# Mutating a nanobody against a Sphingomonas BLUF domain protein

The starting design was a 114-residue nanobody that sat across strands and helices of a BLUF domain-containing protein from Sphingomonas, using all three CDRs and part of its framework. All structures and binding effects described here were computed, and experiments might show something different.

Target sequence: MHQIIYISTARPGITQADVDAVLTSSRANNARDGITGLLISDGTRFLQALEGQRKLVETAYDRIRRDARHRAAVILSSKDISDRQFGSWDMAFGGFGKIRDGGALRDVVDRLVAEVRDPNTRALFSGFTRIARKTAA

Starting nanobody, numbered sequentially along the chain: QVQLQESGGGLVQAGGSLRLSCAASGSLSSYNMVGWYRQAPGKQREFVAISEGGLTLYAGSVKGRFTISRDNAKNTVYLQMNSLEPEDTAVYYCNVYNFNNGYWGQGTQVTVSA

On the target's strands, binder Met33 rested against Ile7 and Val74, binder Tyr97 against Val74, and binder Phe47 and Ile50 against Leu76. Binder Tyr37 hydrogen-bonded to the backbone of target Ile75, and binder Glu52 formed a salt bridge with target Arg45. The binder's Leu55, Leu57 and Gly60 met the target between Asn120 and Ile131, while binder Phe99 lay against target Thr9 and Arg71.

## Round 1: L57V

The CDR2 mutation L57V reduced predicted binding. Leu57 had lain against Gly127 and Phe128 on a target helix. The variant could not be placed reliably, so its contacts are unknown, but the shorter, branched valine may have failed to reach that surface. The starting sequence remained the working design.

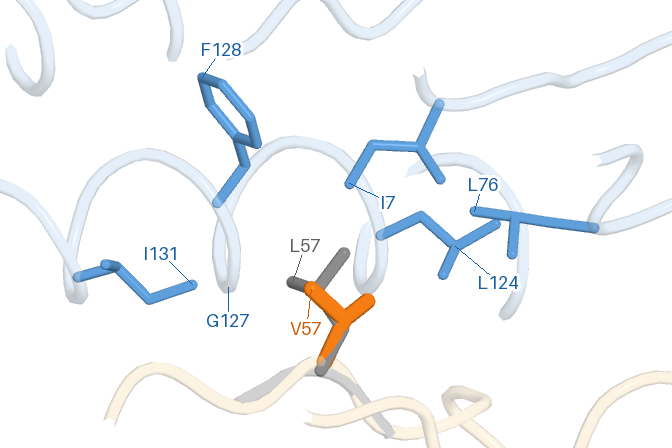
L57V laid onto the earlier pose, with the old side chain gray, the new one orange, and target residues including Gly127 and Phe128 blue. These views use one predicted model apiece and draw its polar contacts as dashes; some don't hold up in repeat predictions, and the text doesn't count them.

## Round 2: L57S and F99G

Combining L57S with F99G in CDR3 gave a large predicted loss, and no binding arrangement emerged with confidence. Serine and glycine offer little of the nonpolar surface that Leu57 had presented to the target helix and Phe99 to target Thr9 and Arg71. Either mutation or both could have been responsible.

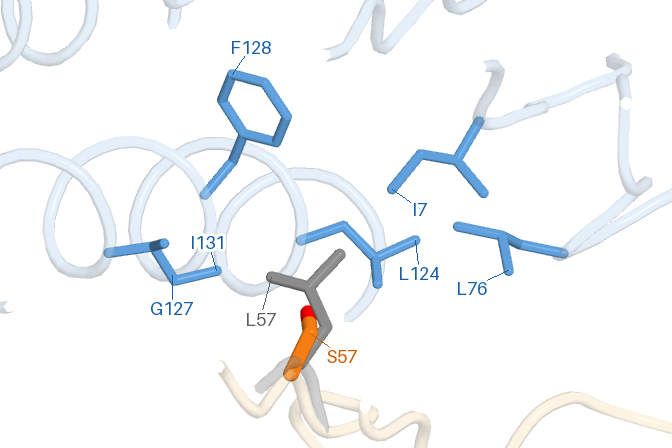
L57S overlaid on the earlier pose near target Leu124, Gly127 and Phe128.

## Round 3: M33W

M33W in CDR1 was predicted to improve binding. Tryptophan kept methionine's contacts with target Ile7 and Val74 and added Ser8, while binder Glu52 gained a hydrogen bond to target Thr9. A broad, rigid ring probably covered this largely nonpolar strand surface better than a flexible chain did. The variant became the working design.

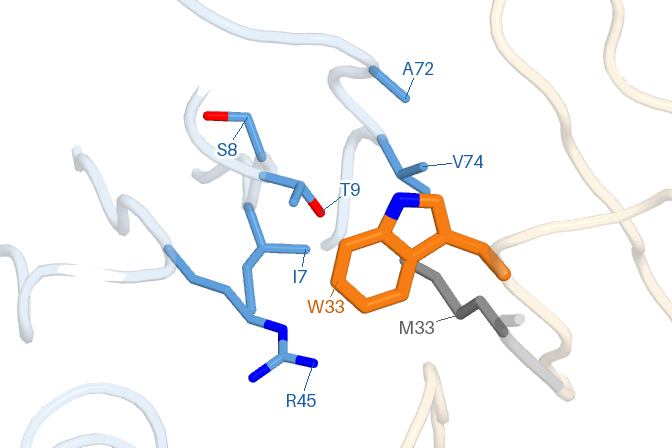
M33W beside target Ile7, Ser8, Thr9 and Val74.

## Round 4: G54E

With G54E in CDR2, predicted binding was essentially unchanged. Gly54 had only grazed target Arg45, and glutamate brushed target Arg45, Ile131, Ala132 and Lys134 without forming a salt bridge. Binder Trp33 picked up contact with Arg45, to no evident benefit. The mutation was not kept.

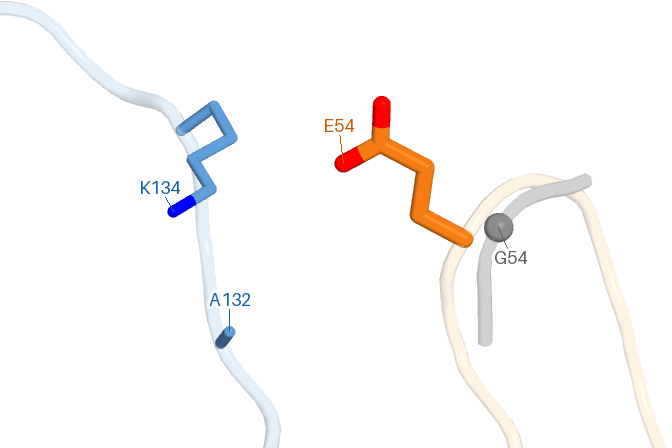
G54E near target Ala132 and Lys134.

## Round 5: G53D and F99E

G53D and F99E together left predicted binding about the same. Binder position 53 skimmed target Arg45 both before and after. Position 99 traded its packing against target Arg71 for a salt bridge with target Arg11, possibly an even exchange. Neither mutation was carried forward.

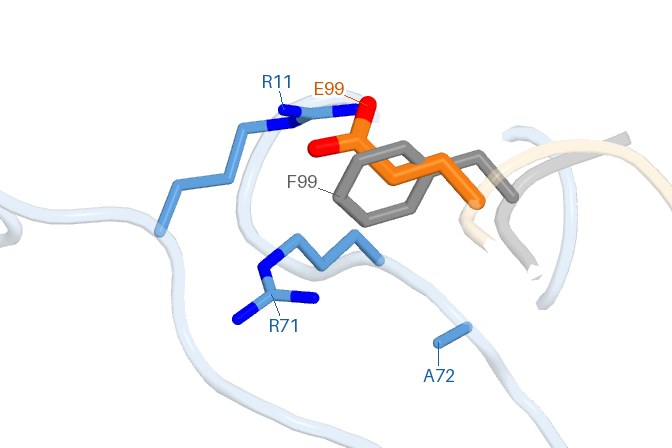
F99E with target Arg11, Arg71 and Ala72.

## Round 6: F99Y

F99Y was computed to be roughly neutral. Tyrosine leaned against target Arg71 as phenylalanine had, and its hydroxyl found no new partner. The working design kept Phe99.

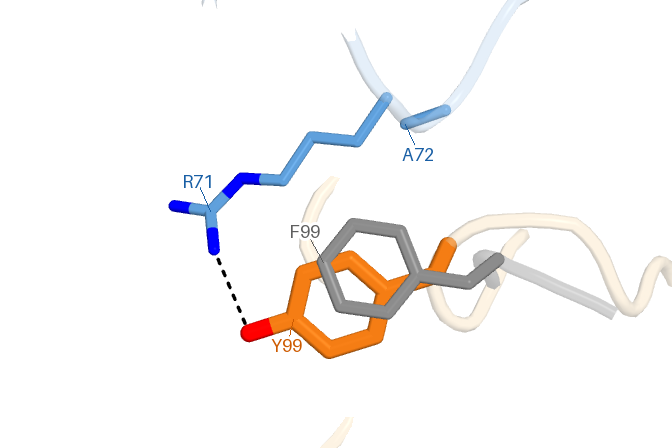
F99Y next to target Arg71 and Ala72.

## Round 7: I50V and L57R

The variant carrying I50V and L57R was expected to be a far weaker binder, and its placement was uncertain. Ile50 had contacted target Val74 and Leu76, and Leu57 target Leu124 and Gly127. Trimming one hydrophobic side chain while putting a charge against a nonpolar helix face plausibly disturbed both patches, though the effects were not separated.

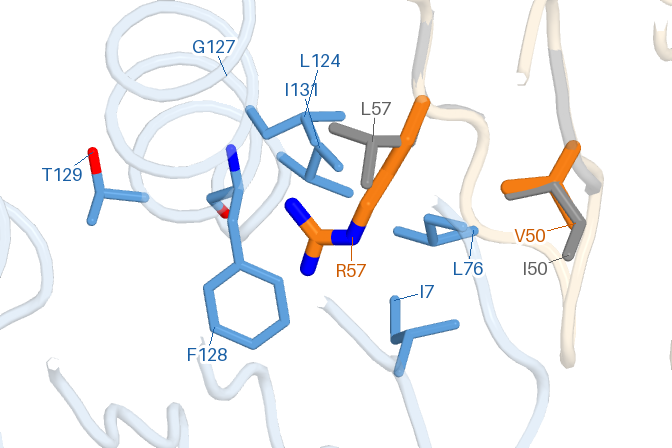
L57R and I50V superimposed on the earlier pose, with target Leu76, Leu124, Gly127 and Phe128.

## Round 8: L55N and L57Y

L55N with L57Y was computed to be strongly unfavorable and yielded no trustworthy complex. Leu55 had nestled among target Ile7, Arg45 and Ile131, where a polar asparagine may fit poorly. Tyrosine may also have been too bulky for the close approach of binder position 57 to target Gly127. Both were dropped.

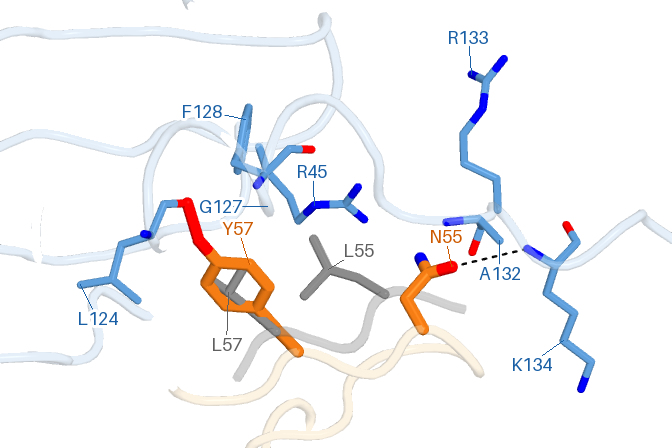
L57Y and L55N with target Arg45, Leu124, Gly127 and Phe128.

## Round 9: W33F

W33F brought a predicted gain. Phenylalanine retained the contacts with target Ile7, Ser8 and Val74 and also reached Ala72, although binder Glu52 lost its hydrogen bond to target Thr9. In this setting the smaller ring may have settled more snugly, and that bond appeared dispensable. Phe33 entered the working design.

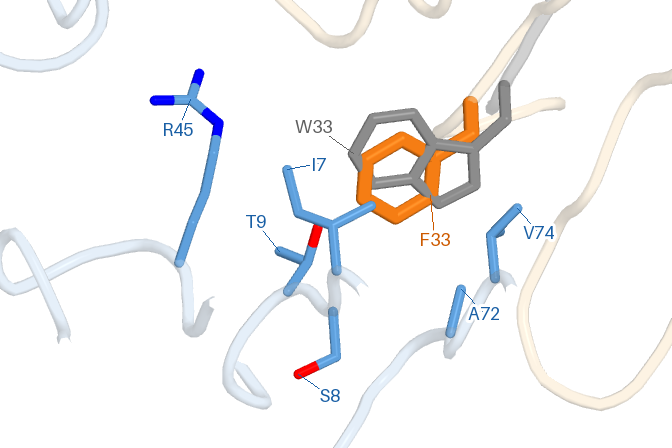
W33F among target Ile7, Ser8, Ala72 and Val74.

## Round 10: E52T, G54T and Y97S

Predicted binding was greatly reduced by the combination of E52T, G54T and Y97S.

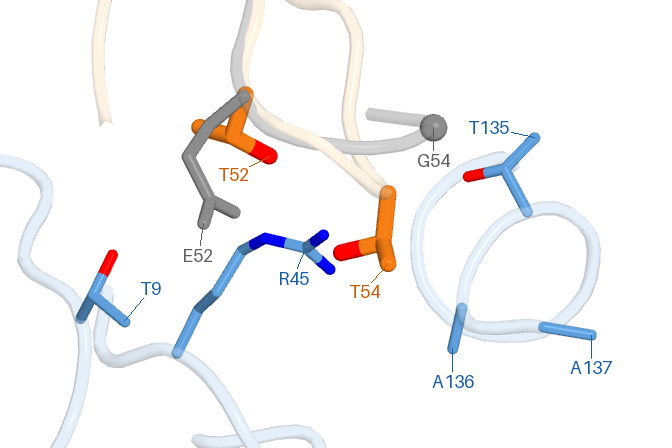
G54T and E52T mapped onto the earlier pose near target Thr9, Arg45 and Thr135.

## Round 11: L55N

L55N alone was predicted to impair binding. Asparagine still met target Arg45 and Ile131 but lost leucine's contact with Ile7. Binder Glu52 also lost its salt bridge and backbone hydrogen bond to Arg45, and binder Gly60 its backbone hydrogen bond to target Asn120. This suggests that Leu55 helped seat the surrounding interface, and it was retained.

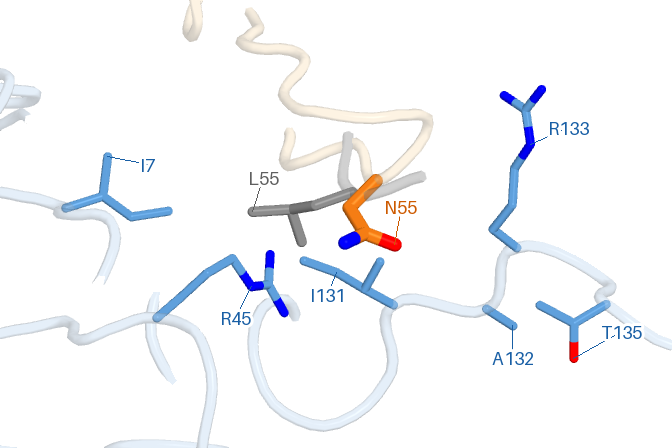
L55N beside target Ile7, Arg45 and Ile131.

## Round 12: I50L, E52Y and Y97M

I50L, E52Y and Y97M together produced a large predicted loss. Like the discarded variant of round 10, this one could not be positioned with confidence. Both removed the charge with which Glu52 had paired with target Arg45, and the Tyr97 ring that had rested on target Val74. Those are plausible shared causes, but each had a third mutation: here at Ile50, against target Val74 and Leu76, and there at Gly54, close to target Arg45 and Ile131.

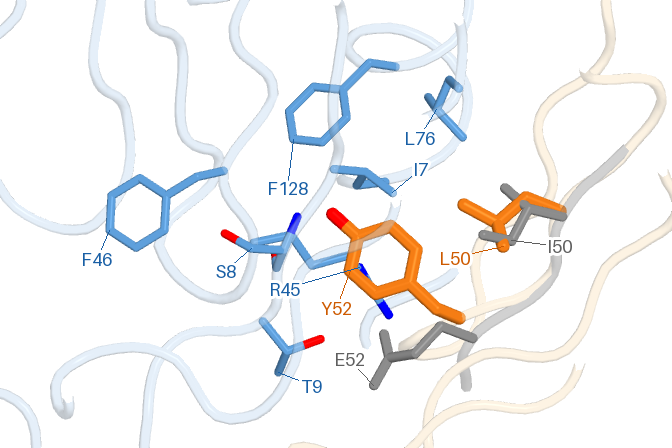
E52Y and I50L overlaid on the earlier pose, with target Ile7, Arg45 and Leu76.

## Round 13: F33Q and G54L

F33Q plus G54L sharply reduced predicted binding and left the binding mode unresolved. Glutamine replaced the ring covering target Ile7, Ser8, Ala72 and Val74 with a flexible polar chain. That was a likely cost, though leucine at binder position 54 could also have crowded target Arg45 and Ile131. The working design stayed as it was.

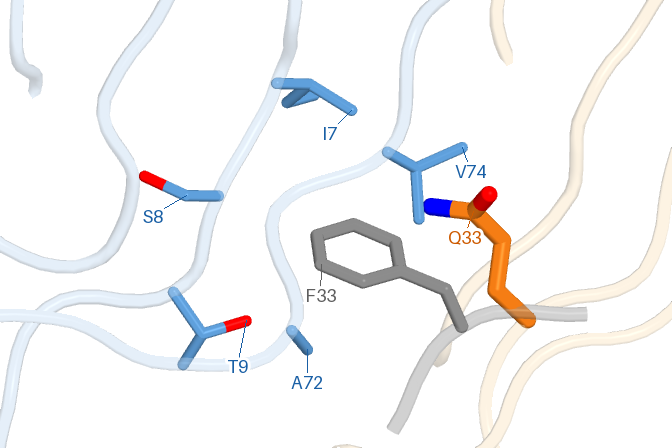
F33Q with target Ile7, Ser8, Ala72 and Val74.

## Round 14: E52D and G54E

E52D with G54E was computed to be favorable. The shorter Asp52 gave up a backbone hydrogen bond to target Arg45 but kept the salt bridge and lay against that residue. Glu54 now formed its own salt bridge to Arg45, which glycine had only grazed. Since G54E had been neutral in round 4, any benefit from it may have depended on Asp52 or Phe33. Both mutations were carried forward.

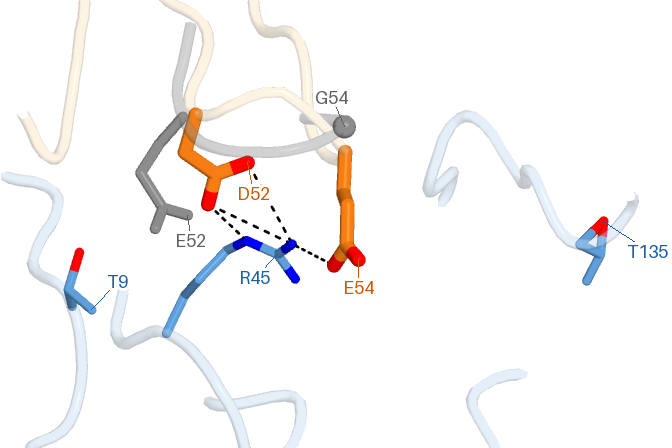
G54E and E52D near target Thr9, Arg45 and Thr135.

## Round 15: F33W, E54G and F99D

With F33W, E54G and F99D, the nanobody was expected to be a stronger binder. Trp33 kept phenylalanine's contacts, added target Arg45 and hydrogen-bonded to the backbone of target Ala72. Phe99 had lain against target Arg71 and shared a backbone hydrogen bond with it; Asp99 instead formed a salt bridge with Arg71 and a backbone-to-backbone bond with Ala72. Together these additions apparently outweighed losing the Glu54 salt bridge, although no single mutation can be credited. This became the working design.

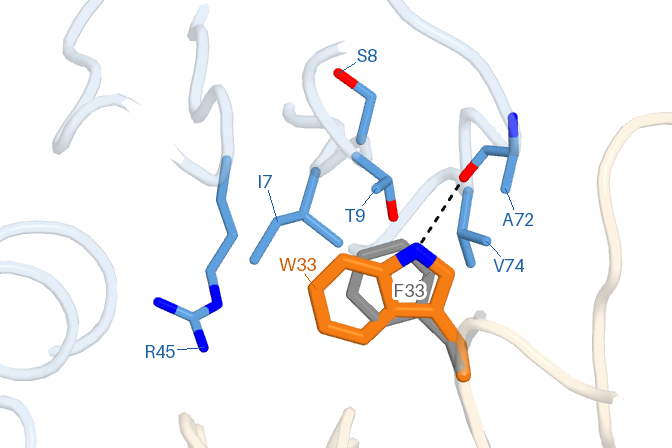
F33W among target Ile7, Arg45, Ala72 and Val74.

## Round 16: N32Y and L55E

N32Y and L55E were predicted to impair binding severely. Tyr32 kept asparagine's contact with target Ala72 and added Arg71, but binder Asp99 lost its salt bridge to that arginine. Glu55 still met target Arg45 and Ile131 but no longer Phe128, and binder Gly60 lost its bond to target Asn120. Competition for Arg71, a charge in a largely hydrophobic site, or both could explain the loss. Neither mutation was kept.

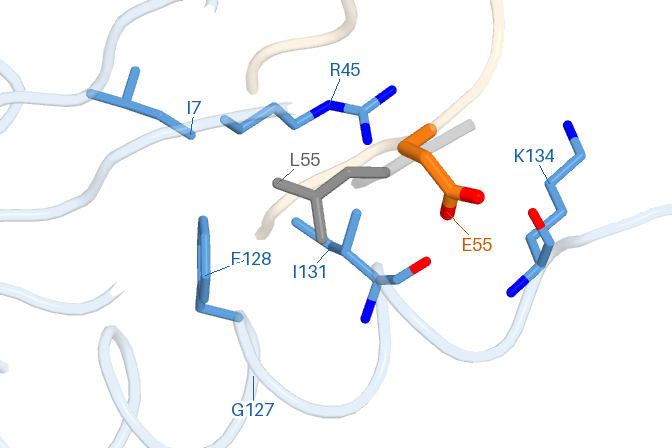
L55E beside target Arg45, Phe128 and Ile131.

## The final design and what the target favors

The best design came from round 15. It differed from the start by M33W, E52D and F99D, with greatly improved predicted binding and a confidently modelled interface.

Final sequence: QVQLQESGGGLVQAGGSLRLSCAASGSLSSYNWVGWYRQAPGKQREFVAISDGGLTLYAGSVKGRFTISRDNAKNTVYLQMNSLEPEDTAVYYCNVYNDNNGYWGQGTQVTVSA

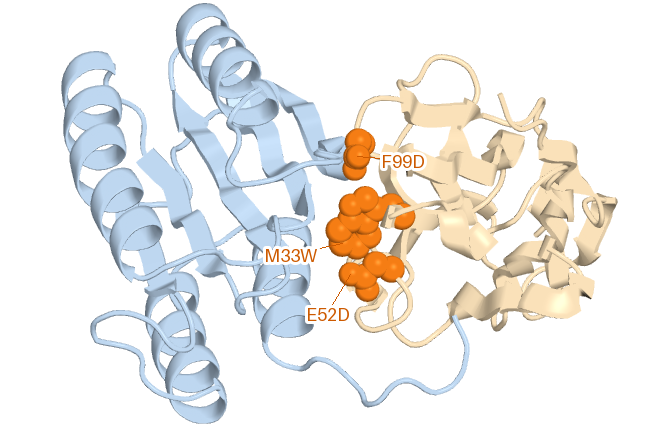
The final complex, with the target pale blue, the binder pale orange, and the M33W, E52D and F99D side chains as orange spheres.

The predictions favored an aromatic ring at binder position 33, covering target Ile7, Ser8, Ala72 and Val74. Tryptophan and phenylalanine both served, and the better choice may depend on their neighbors. Around this patch they favored acids paired with target arginines: Asp52 with Arg45 and Asp99 with Arg71. Both arrived alongside other mutations, and position 99 also tolerated aromatic residues and glutamate. An acid at 54 was optional.

Toward the target helix, the predictions favored leucine at binder positions 55 and 57, facing target Leu124, Gly127, Phe128 and Ile131. Every variant that replaced either one reduced predicted binding. Binder Ile50 and Tyr97 are reasonable to keep, though they were changed only in combinations, and the contacts of Tyr37, Phe47, Gly60 and Ser61 went untested. The predictions argue against shortening the two leucines or making them polar or charged and, less directly, against a polar chain at 33 or removing the acid at 52.